# Nanobody edits against an XRE-family transcriptional regulator

The target was an XRE-family transcriptional regulator from Pseudomonadota.

Target sequence: MKNKRRSFGKILRQIRVQSGFTQEALGLESGIDRSYISLIERGESSPTLDTILQLCTALDISLSYLAAKYESEMQQE

Starting nanobody, numbered sequentially like the target: QVQLQESGGGLVQAGGSLRLTCALSERSSSIARMGWFRQPPGKEREFVASLRLDSGRTHYTDSVKGRFTISRDNAENTLYLQMNSLKTEDTAVYYCAARRKNPSSPSEPLWYWGQGTQVTVSS

Predicted complex (target, then binder):
Amino acid sequence: MKNKRRSFGKILRQIRVQSGFTQEALGLESGIDRSYISLIERGESSPTLDTILQLCTALDISLSYLAAKYESEMQQE
Amino acid sequence: QVQLQESGGGLVQAGGSLRLTCALSERSSSIARMGWFRQPPGKEREFVASLRLDSGRTHYTDSVKGRFTISRDNAENTLYLQMNSLKTEDTAVYYCAARRKNPSSPSEPLWYWGQGTQVTVSS
């Protein structure tokens, strides 16, 4: 469970940084609270599907893109 | 393919202004976001600003807020970066960048890049 959340948090952080967002900017763009984004990226919270979809919209990515990145990260562990 | 061409770079004195232009070869309907990155001498490429095409929402790195303005001309597929109150620290190669809507593969690049245009700010 923690490894899965840490891997997701790592991938989310990578995509966010590559997109040019701070956590605050992503929060404003997505409507998700900045502190919640921070918890997700650190692997300390498990986001809901609705949260994931809002983040994908803000980051201009599909859910399938995110899922593929996540599954690739999980295979490296 | 997404092709980007920057122009408008040059030499400018500190405190001066410069406007960068980026022409996009592909229809804007396939593009989700456009932006500007820069690579200072001896450093890695860093984010400067972005603009989401469907909403017009903008984001800026802290060091340029209040000085730089990203904008676009919808009719001409052109992205602009207005740079005011330039500092020597703004010296860099500036790259225009575009992100396609809904990339379908992790191997597809997150950003497509232009060739870059040099901006040199002298004191």

All structures and binding effects described here were predicted by computation, not measured in the laboratory.

## 1. R57Y

Binder R57, in CDR2, formed a salt bridge with target E29. R57Y was a non-event for predicted binding, and the starting design remained the template. The tyrosine packed against E29, so the charge pair seemed dispensable, perhaps because binder R33 and R52 also paired with that glutamate.

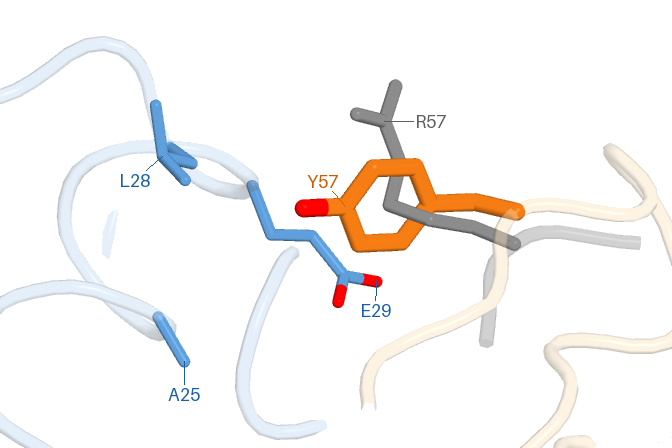
R57Y near target A25, L28 and E29, with the old side chain gray, the new one orange and target residues blue. These views use one predicted model apiece and draw its polar contacts as dashes; the discussion ignores those that don't recur across predictions.

## 2. P103L

In CDR3, P103 packed on target Y65 and hydrogen-bonded through its backbone to S62. For the P103L mutant, predicted binding improved, and it became the template. Leucine kept those contacts, reached target I61 and made backbone-to-backbone bonds with D60 and S62. Replacing proline frees a backbone NH, which probably helped CDR3 pair with this target loop.

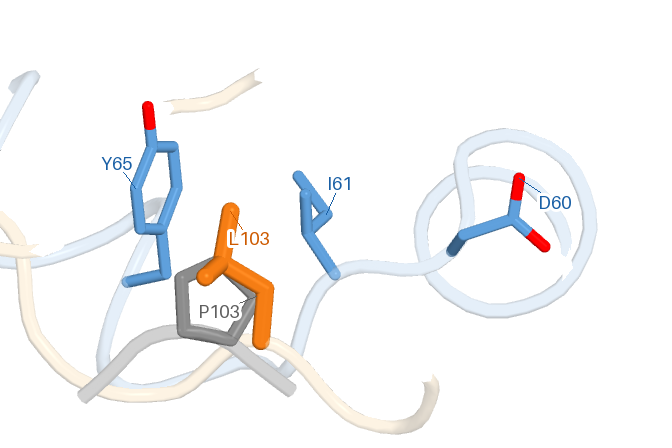
P103L beside target D60, I61 and Y65.

## 3. D54S/R99K

D54, in CDR2, had no steady partner, while R99, in CDR3, bonded to target S19, the L59 backbone and, by a salt bridge, D60. Under D54S/R99K, modelled binding was better, and both edits entered the template. Lysine preserved these interactions and added packing on S19; serine made no lasting contact. A closer fit or the removal of negative charge near an acidic patch could have helped, but neither edit was tested alone.

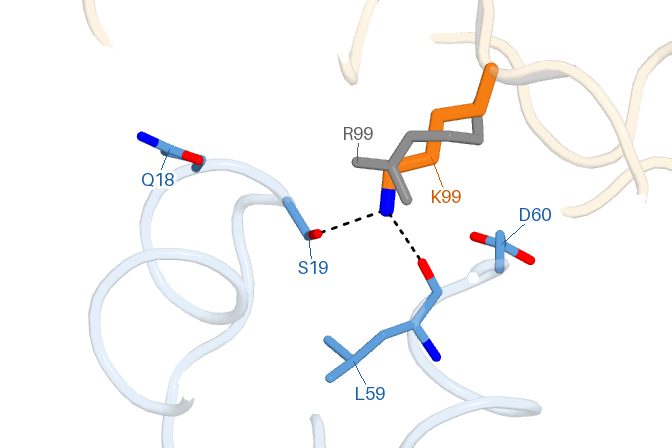
R99K among target Q18, S19, L59 and D60.

## 4. S104V

CDR3 residue S104 only grazed target S62, S64 and Y65. S104V made no real difference to computed binding and was not kept. Valine was just as peripheral, apparently burying too little surface to matter.

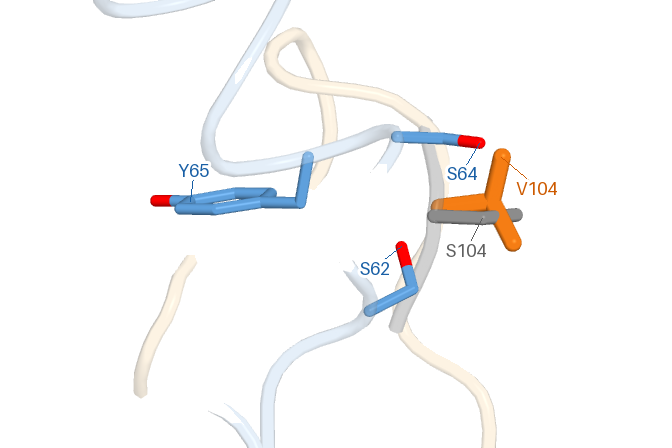
S104V near target S62, S64 and Y65.

## 5. P106S/L110S

Two CDR3 residues, P106 and L110, rested on target A68 and Q18, respectively. For this double mutant, predicted binding deteriorated sharply. No reliable binding arrangement emerged. Two small polar side chains may have removed both nonpolar packing and loop rigidity, though their effects could not be separated.

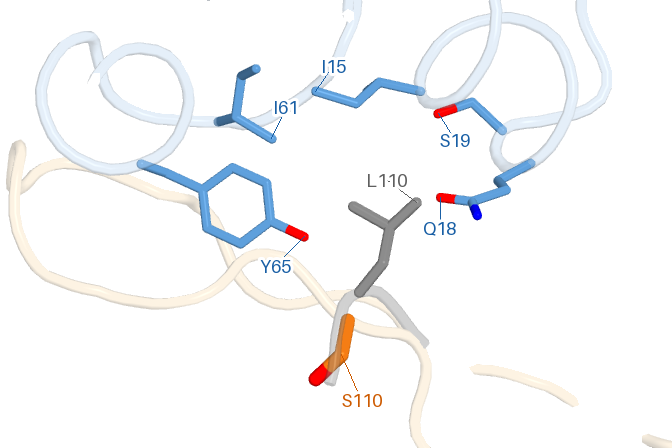
L110S, superimposed on the template's pose, with target I15, Q18, S19, I61 and Y65.

## 6. R57Y/P106R

In the template, R57 paired with target E29 and P106 lay against A68. Under R57Y/P106R, expected binding was far worse. Tyrosine again packed on E29, while arginine merely brushed target Y65, A68 and S72. Since R57Y had been neutral in the starting design, the loss of proline's compact ring was the likelier cause.

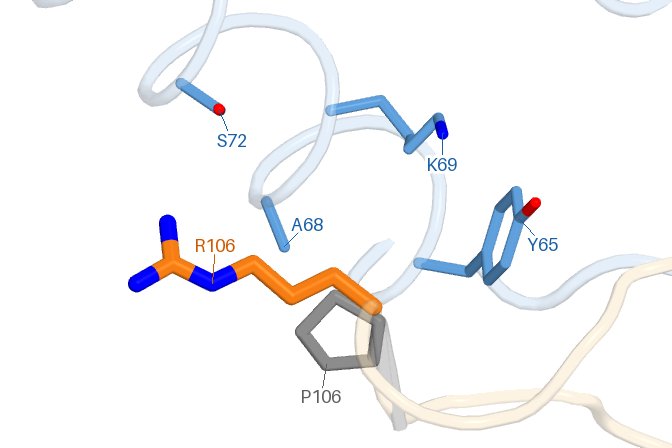
P106R near target Y65, A68, K69 and S72.

## 7. S104F/P106G

S104 sat at the fringe of target S62, S64 and Y65, and P106 contacted A68. S104F/P106G was a loss for predicted binding. Phenylalanine gained no firm contact, and glycine exchanged the A68 packing for a backbone hydrogen bond to target K69. Greater loop flexibility may have outweighed that bond, although the phenylalanine could also have contributed.

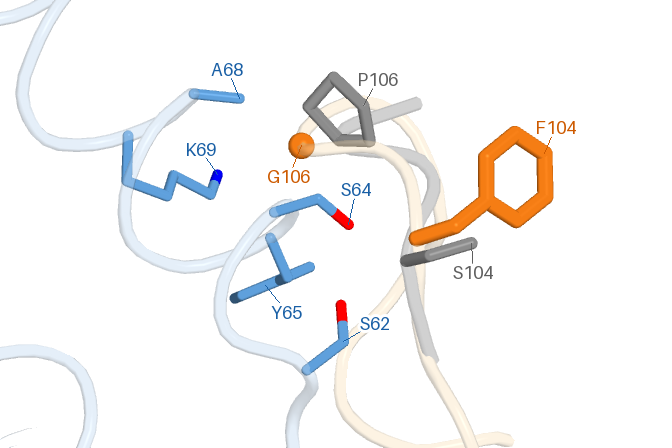
S104F/P106G with target S62, S64, Y65, A68 and K69.

## 8. L103I

In the current template's model, L103 packed on target Y65 and made backbone bonds with S62. For the L103I mutant, predicted binding persisted essentially unchanged, so leucine stayed. Isoleucine also engaged target I61 and the D60 backbone, while binder R33 and K99 lost some packing. The site appeared to accept either aliphatic isomer.

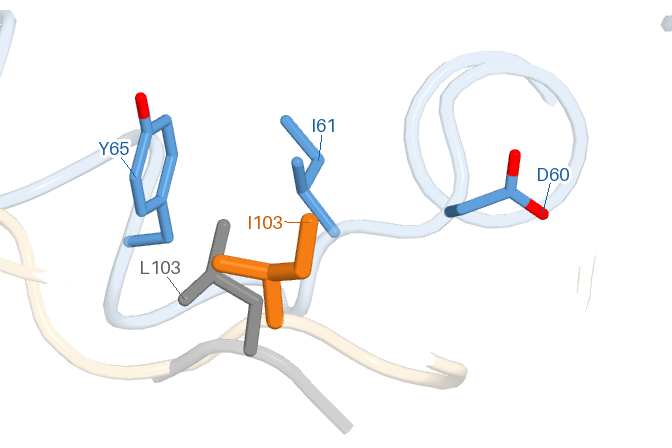
L103I beside target D60, I61 and Y65.

## 9. H59M/L103F

CDR2 residue H59 packed on target F21 and hydrogen-bonded to E29; L103 contacted S62 and Y65. Under H59M/L103F, computed binding was worse. Methionine retained F21 but could not replace the bond to E29. Phenylalanine packed on target I61 and Y65 without the backbone-to-backbone bond to S62, and binder K99 lost its salt bridge to target D60. Either edit might have cost useful polar contacts.

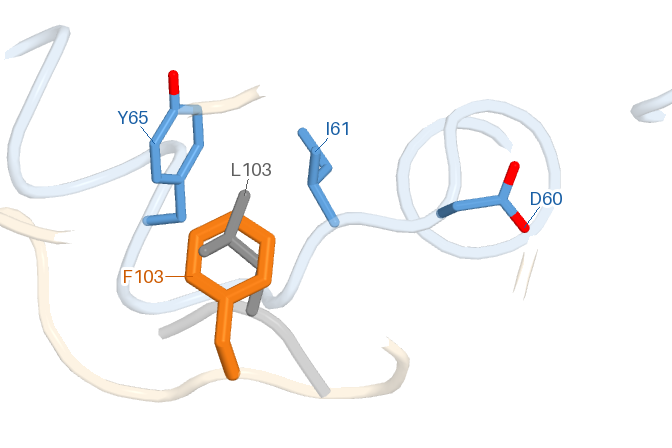
L103F with target D60, I61 and Y65.

## 10. R100Y

R100, in CDR3, made only marginal contact with target D60. R100Y left predicted binding about level and was not adopted. Tyrosine remained equally distant, suggesting that this side chain contributed little to recognition.

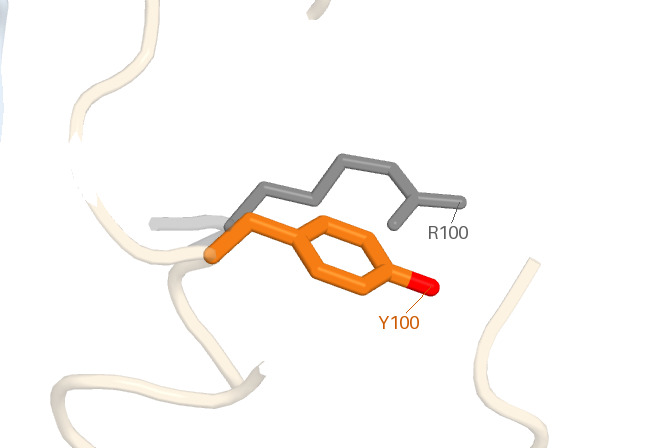
R100Y, with no target residue close enough to be drawn.

## 11. A32S/W111L

A32, in CDR1, packed on target D60, while W111, in CDR3, lay on S19 and hydrogen-bonded to the Q18 backbone. For this mutant, modelled binding deteriorated severely. Serine gained a hydrogen bond to D60, but neighboring binder R33 lost its salt bridge there. Leucine packed on Q18 yet lacked the indole NH needed for a side-chain hydrogen bond. Either disruption could have explained the decline.

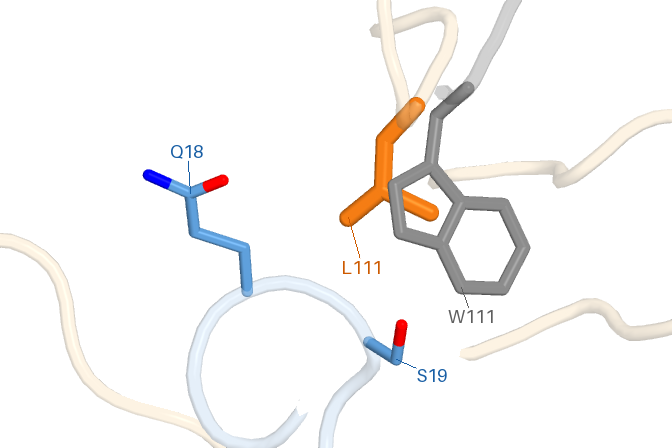
W111L beside target Q18 and S19.

## 12. R100Y/P106Y

R100 lay at the edge of target D60, and P106 packed against A68. Under R100Y/P106Y, predicted binding was much worse. The complex could not be modelled with confidence. Because R100Y alone had been tolerated, P106Y was the probable cause, perhaps through excess bulk or an altered loop shape.

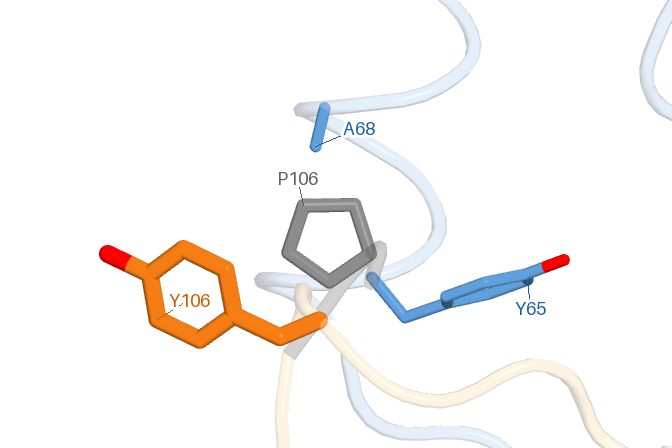
P106Y near target Y65 and A68.

## 13. S104W/S105T

S104 skirted target S62, S64 and Y65, and its CDR3 neighbor S105 lightly touched Y65. S104W/S105T was a setback for expected binding. Neither replacement gained a firm partner, and binder K99 stopped packing on target S19. These contacts did not clearly explain the loss.

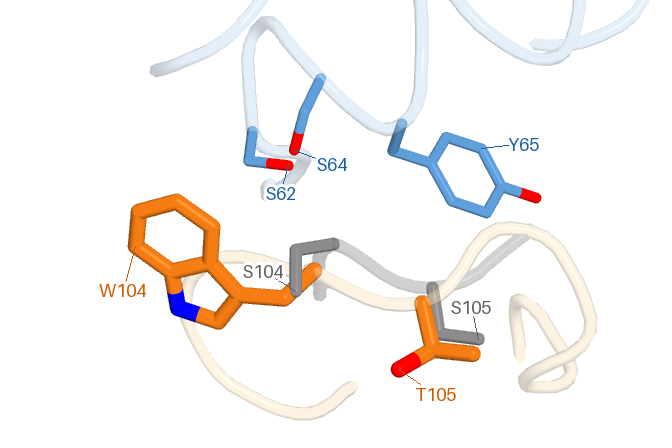
S104W/S105T with target S62, S64 and Y65.

## 14. R52N/L110Y

CDR2 residue R52 formed salt bridges with target E29 and D60 and bonded to the T57 backbone; L110 packed on Q18. For R52N/L110Y, predicted binding weakened. Asparagine kept only a hydrogen bond to E29. Tyrosine spread across target Q18, S19 and I61 and bonded to the L59 backbone, while binder K99 lost hold of S19. Losing both salt bridges, or crowding by tyrosine, plausibly outweighed the added contacts.

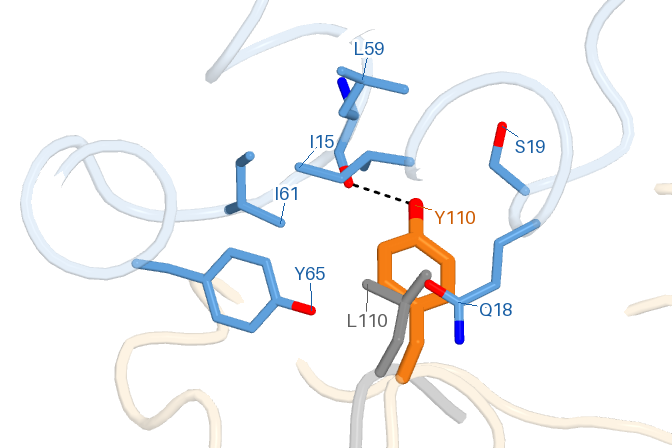
L110Y among target I15, Q18, S19, L59, I61 and Y65.

## 15. P106V/W111D

P106 met target A68, and W111 engaged Q18 and S19. Under P106V/W111D, computed binding was far worse. No dependable pose was found. Valine lacks proline's backbone constraint, and aspartate offers neither tryptophan's broad surface nor its hydrogen-bond donor, so both edits may have mattered.

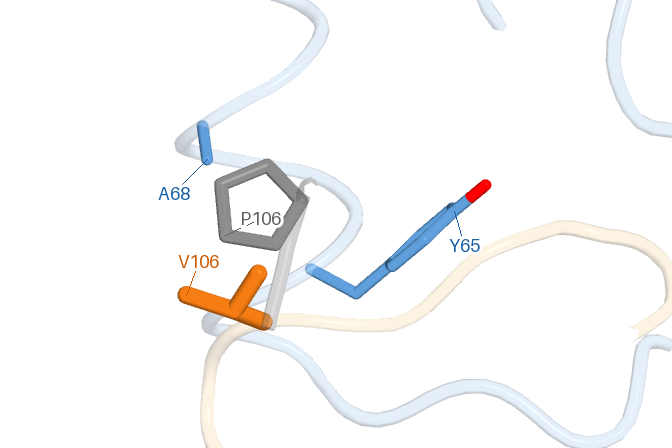
P106V, superimposed on the template's pose, with target Y65 and A68.

## 16. K99Q

K99 hydrogen-bonded to target S19 and the L59 backbone and formed a salt bridge with D60. K99Q was a loss for predicted binding. Glutamine kept only the L59 bond, and binder R33 lost its salt bridge to target E29. In this template, with leucine at 103, the lost interactions apparently went uncompensated.

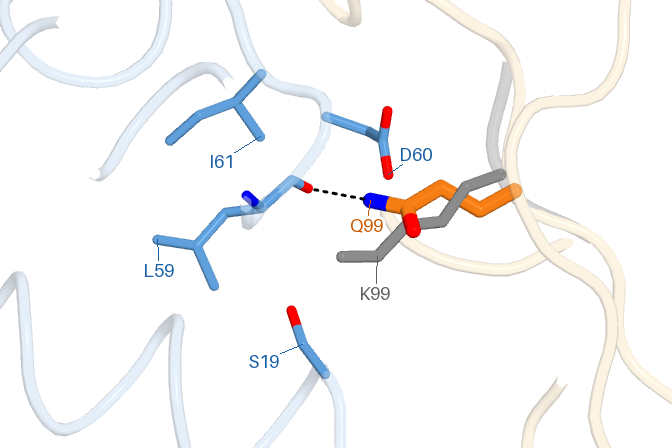
K99Q near target S19, L59, D60 and I61.

## 17. L103F/P106D

L103 contacted target S62 and Y65, and P106 sat on A68. For this mutant, expected binding fell steeply. Phenylalanine packed on target I61 and Y65 and paired with the D60 and S62 backbone, while aspartate bonded to Y65 and formed a salt bridge with K69. Binder K99, however, lost its salt bridge to target D60. The new charge pair evidently could not offset the costs, which may have included the loss of proline.

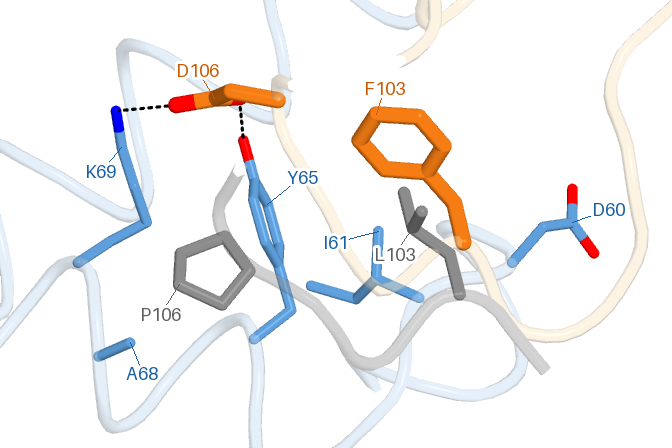
L103F/P106D with target D60, I61, Y65, A68 and K69.

## 18. S105T

S105 had only a glancing contact with target Y65. Under S105T, modelled binding was essentially unaffected, and the template stood. Threonine added no interaction. This tolerance pointed to tryptophan as the likelier liability in S104W/S105T.

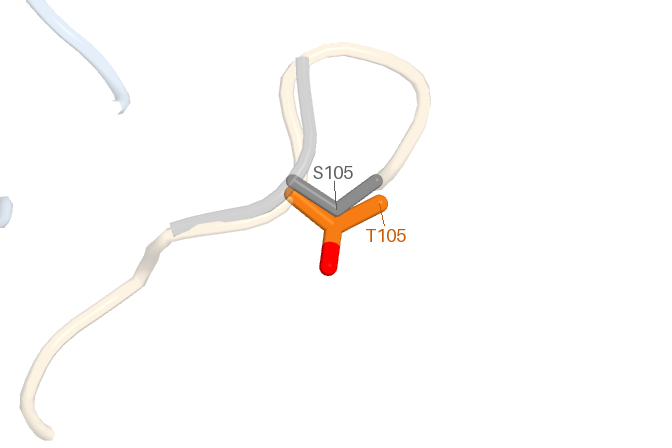
S105T, with no target residue near enough to be drawn.

## 19. K99Q/L103I

K99 linked target S19, L59 and D60, while L103 contacted S62 and Y65. K99Q/L103I was a gain for predicted binding and became the template. Glutamine hardly touched the target, whereas isoleucine packed on I61 and Y65 and paired with the D60 and S62 backbone. Binder R33 shifted from target E29 and A58 to the S19 backbone, and binder R52 bonded to the A58 backbone.

Separately, K99Q had been unfavorable and L103I neutral, so the benefit belonged to the combination. The pair may have allowed the neighboring arginines to settle differently, although the contacts did not establish this.

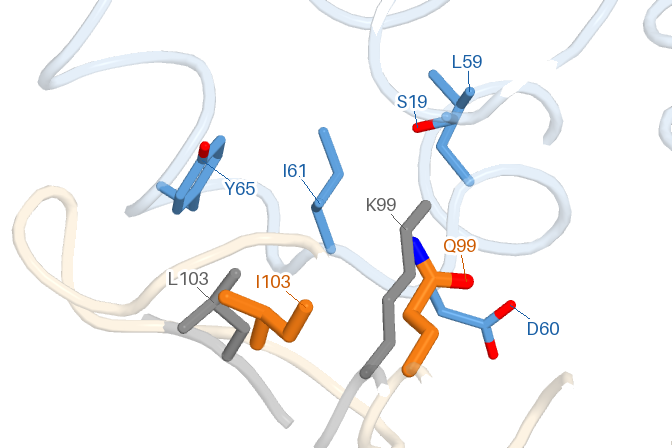
K99Q/L103I with target S19, L59, D60, I61 and Y65.

## The best design and what the target favored

The best design carried D54S/R99Q/P103I relative to the start. Its predicted binding was far better, and its interface was modelled with confidence.

Final sequence: QVQLQESGGGLVQAGGSLRLTCALSERSSSIARMGWFRQPPGKEREFVASLRLSSGRTHYTDSVKGRFTISRDNAENTLYLQMNSLKTEDTAVYYCAAQRKNISSPSEPLWYWGQGTQVTVSS

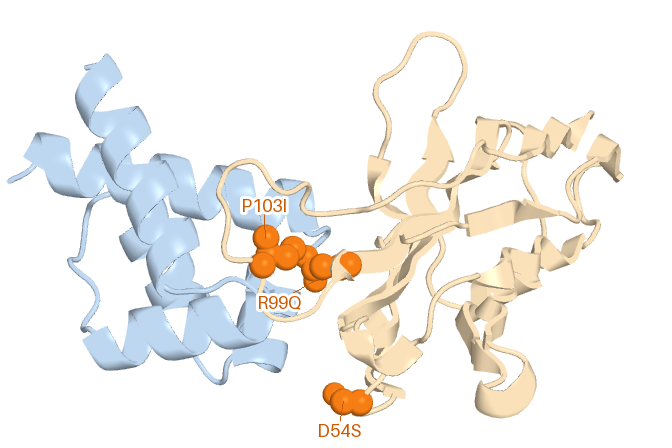
The final complex, with the target pale blue, the binder pale orange and side chains that differ from the start as orange spheres.

The predictions favored backbone pairing between binder N102 and I103 and the target's D60–S62 loop, with an aliphatic side chain at 103 against target I61 and Y65. Position 99 depended on context: lysine was preferable alongside L103, and glutamine alongside I103.

Around target E29 and D60, the models supported keeping binder R52 for its two salt bridges and H59 for hydrogen bonding to E29 and packing on F21, although both were changed only in double mutants. Binder position 57 accepted arginine or tyrosine. Binder A32, R33 and framework F47 completed the surface at target D60, S19/F21 and G20, but their individual value was not tested.

On the target helices, the predictions favored a compact proline at binder 106 against A68, a nonpolar leucine at 110 against Q18 and Y65, and tryptophan at 111 to cover S19 and bond to the Q18 backbone. Every mutant that replaced one of these fared worse, though each carried a second edit. The peripheral binder positions 100, 104 and 105 offered no predicted gain. The changes to avoid, on this evidence, were replacing P106, shrinking L110 or W111, removing the charge at 52, and placing aromatic bulk at 103 or 104.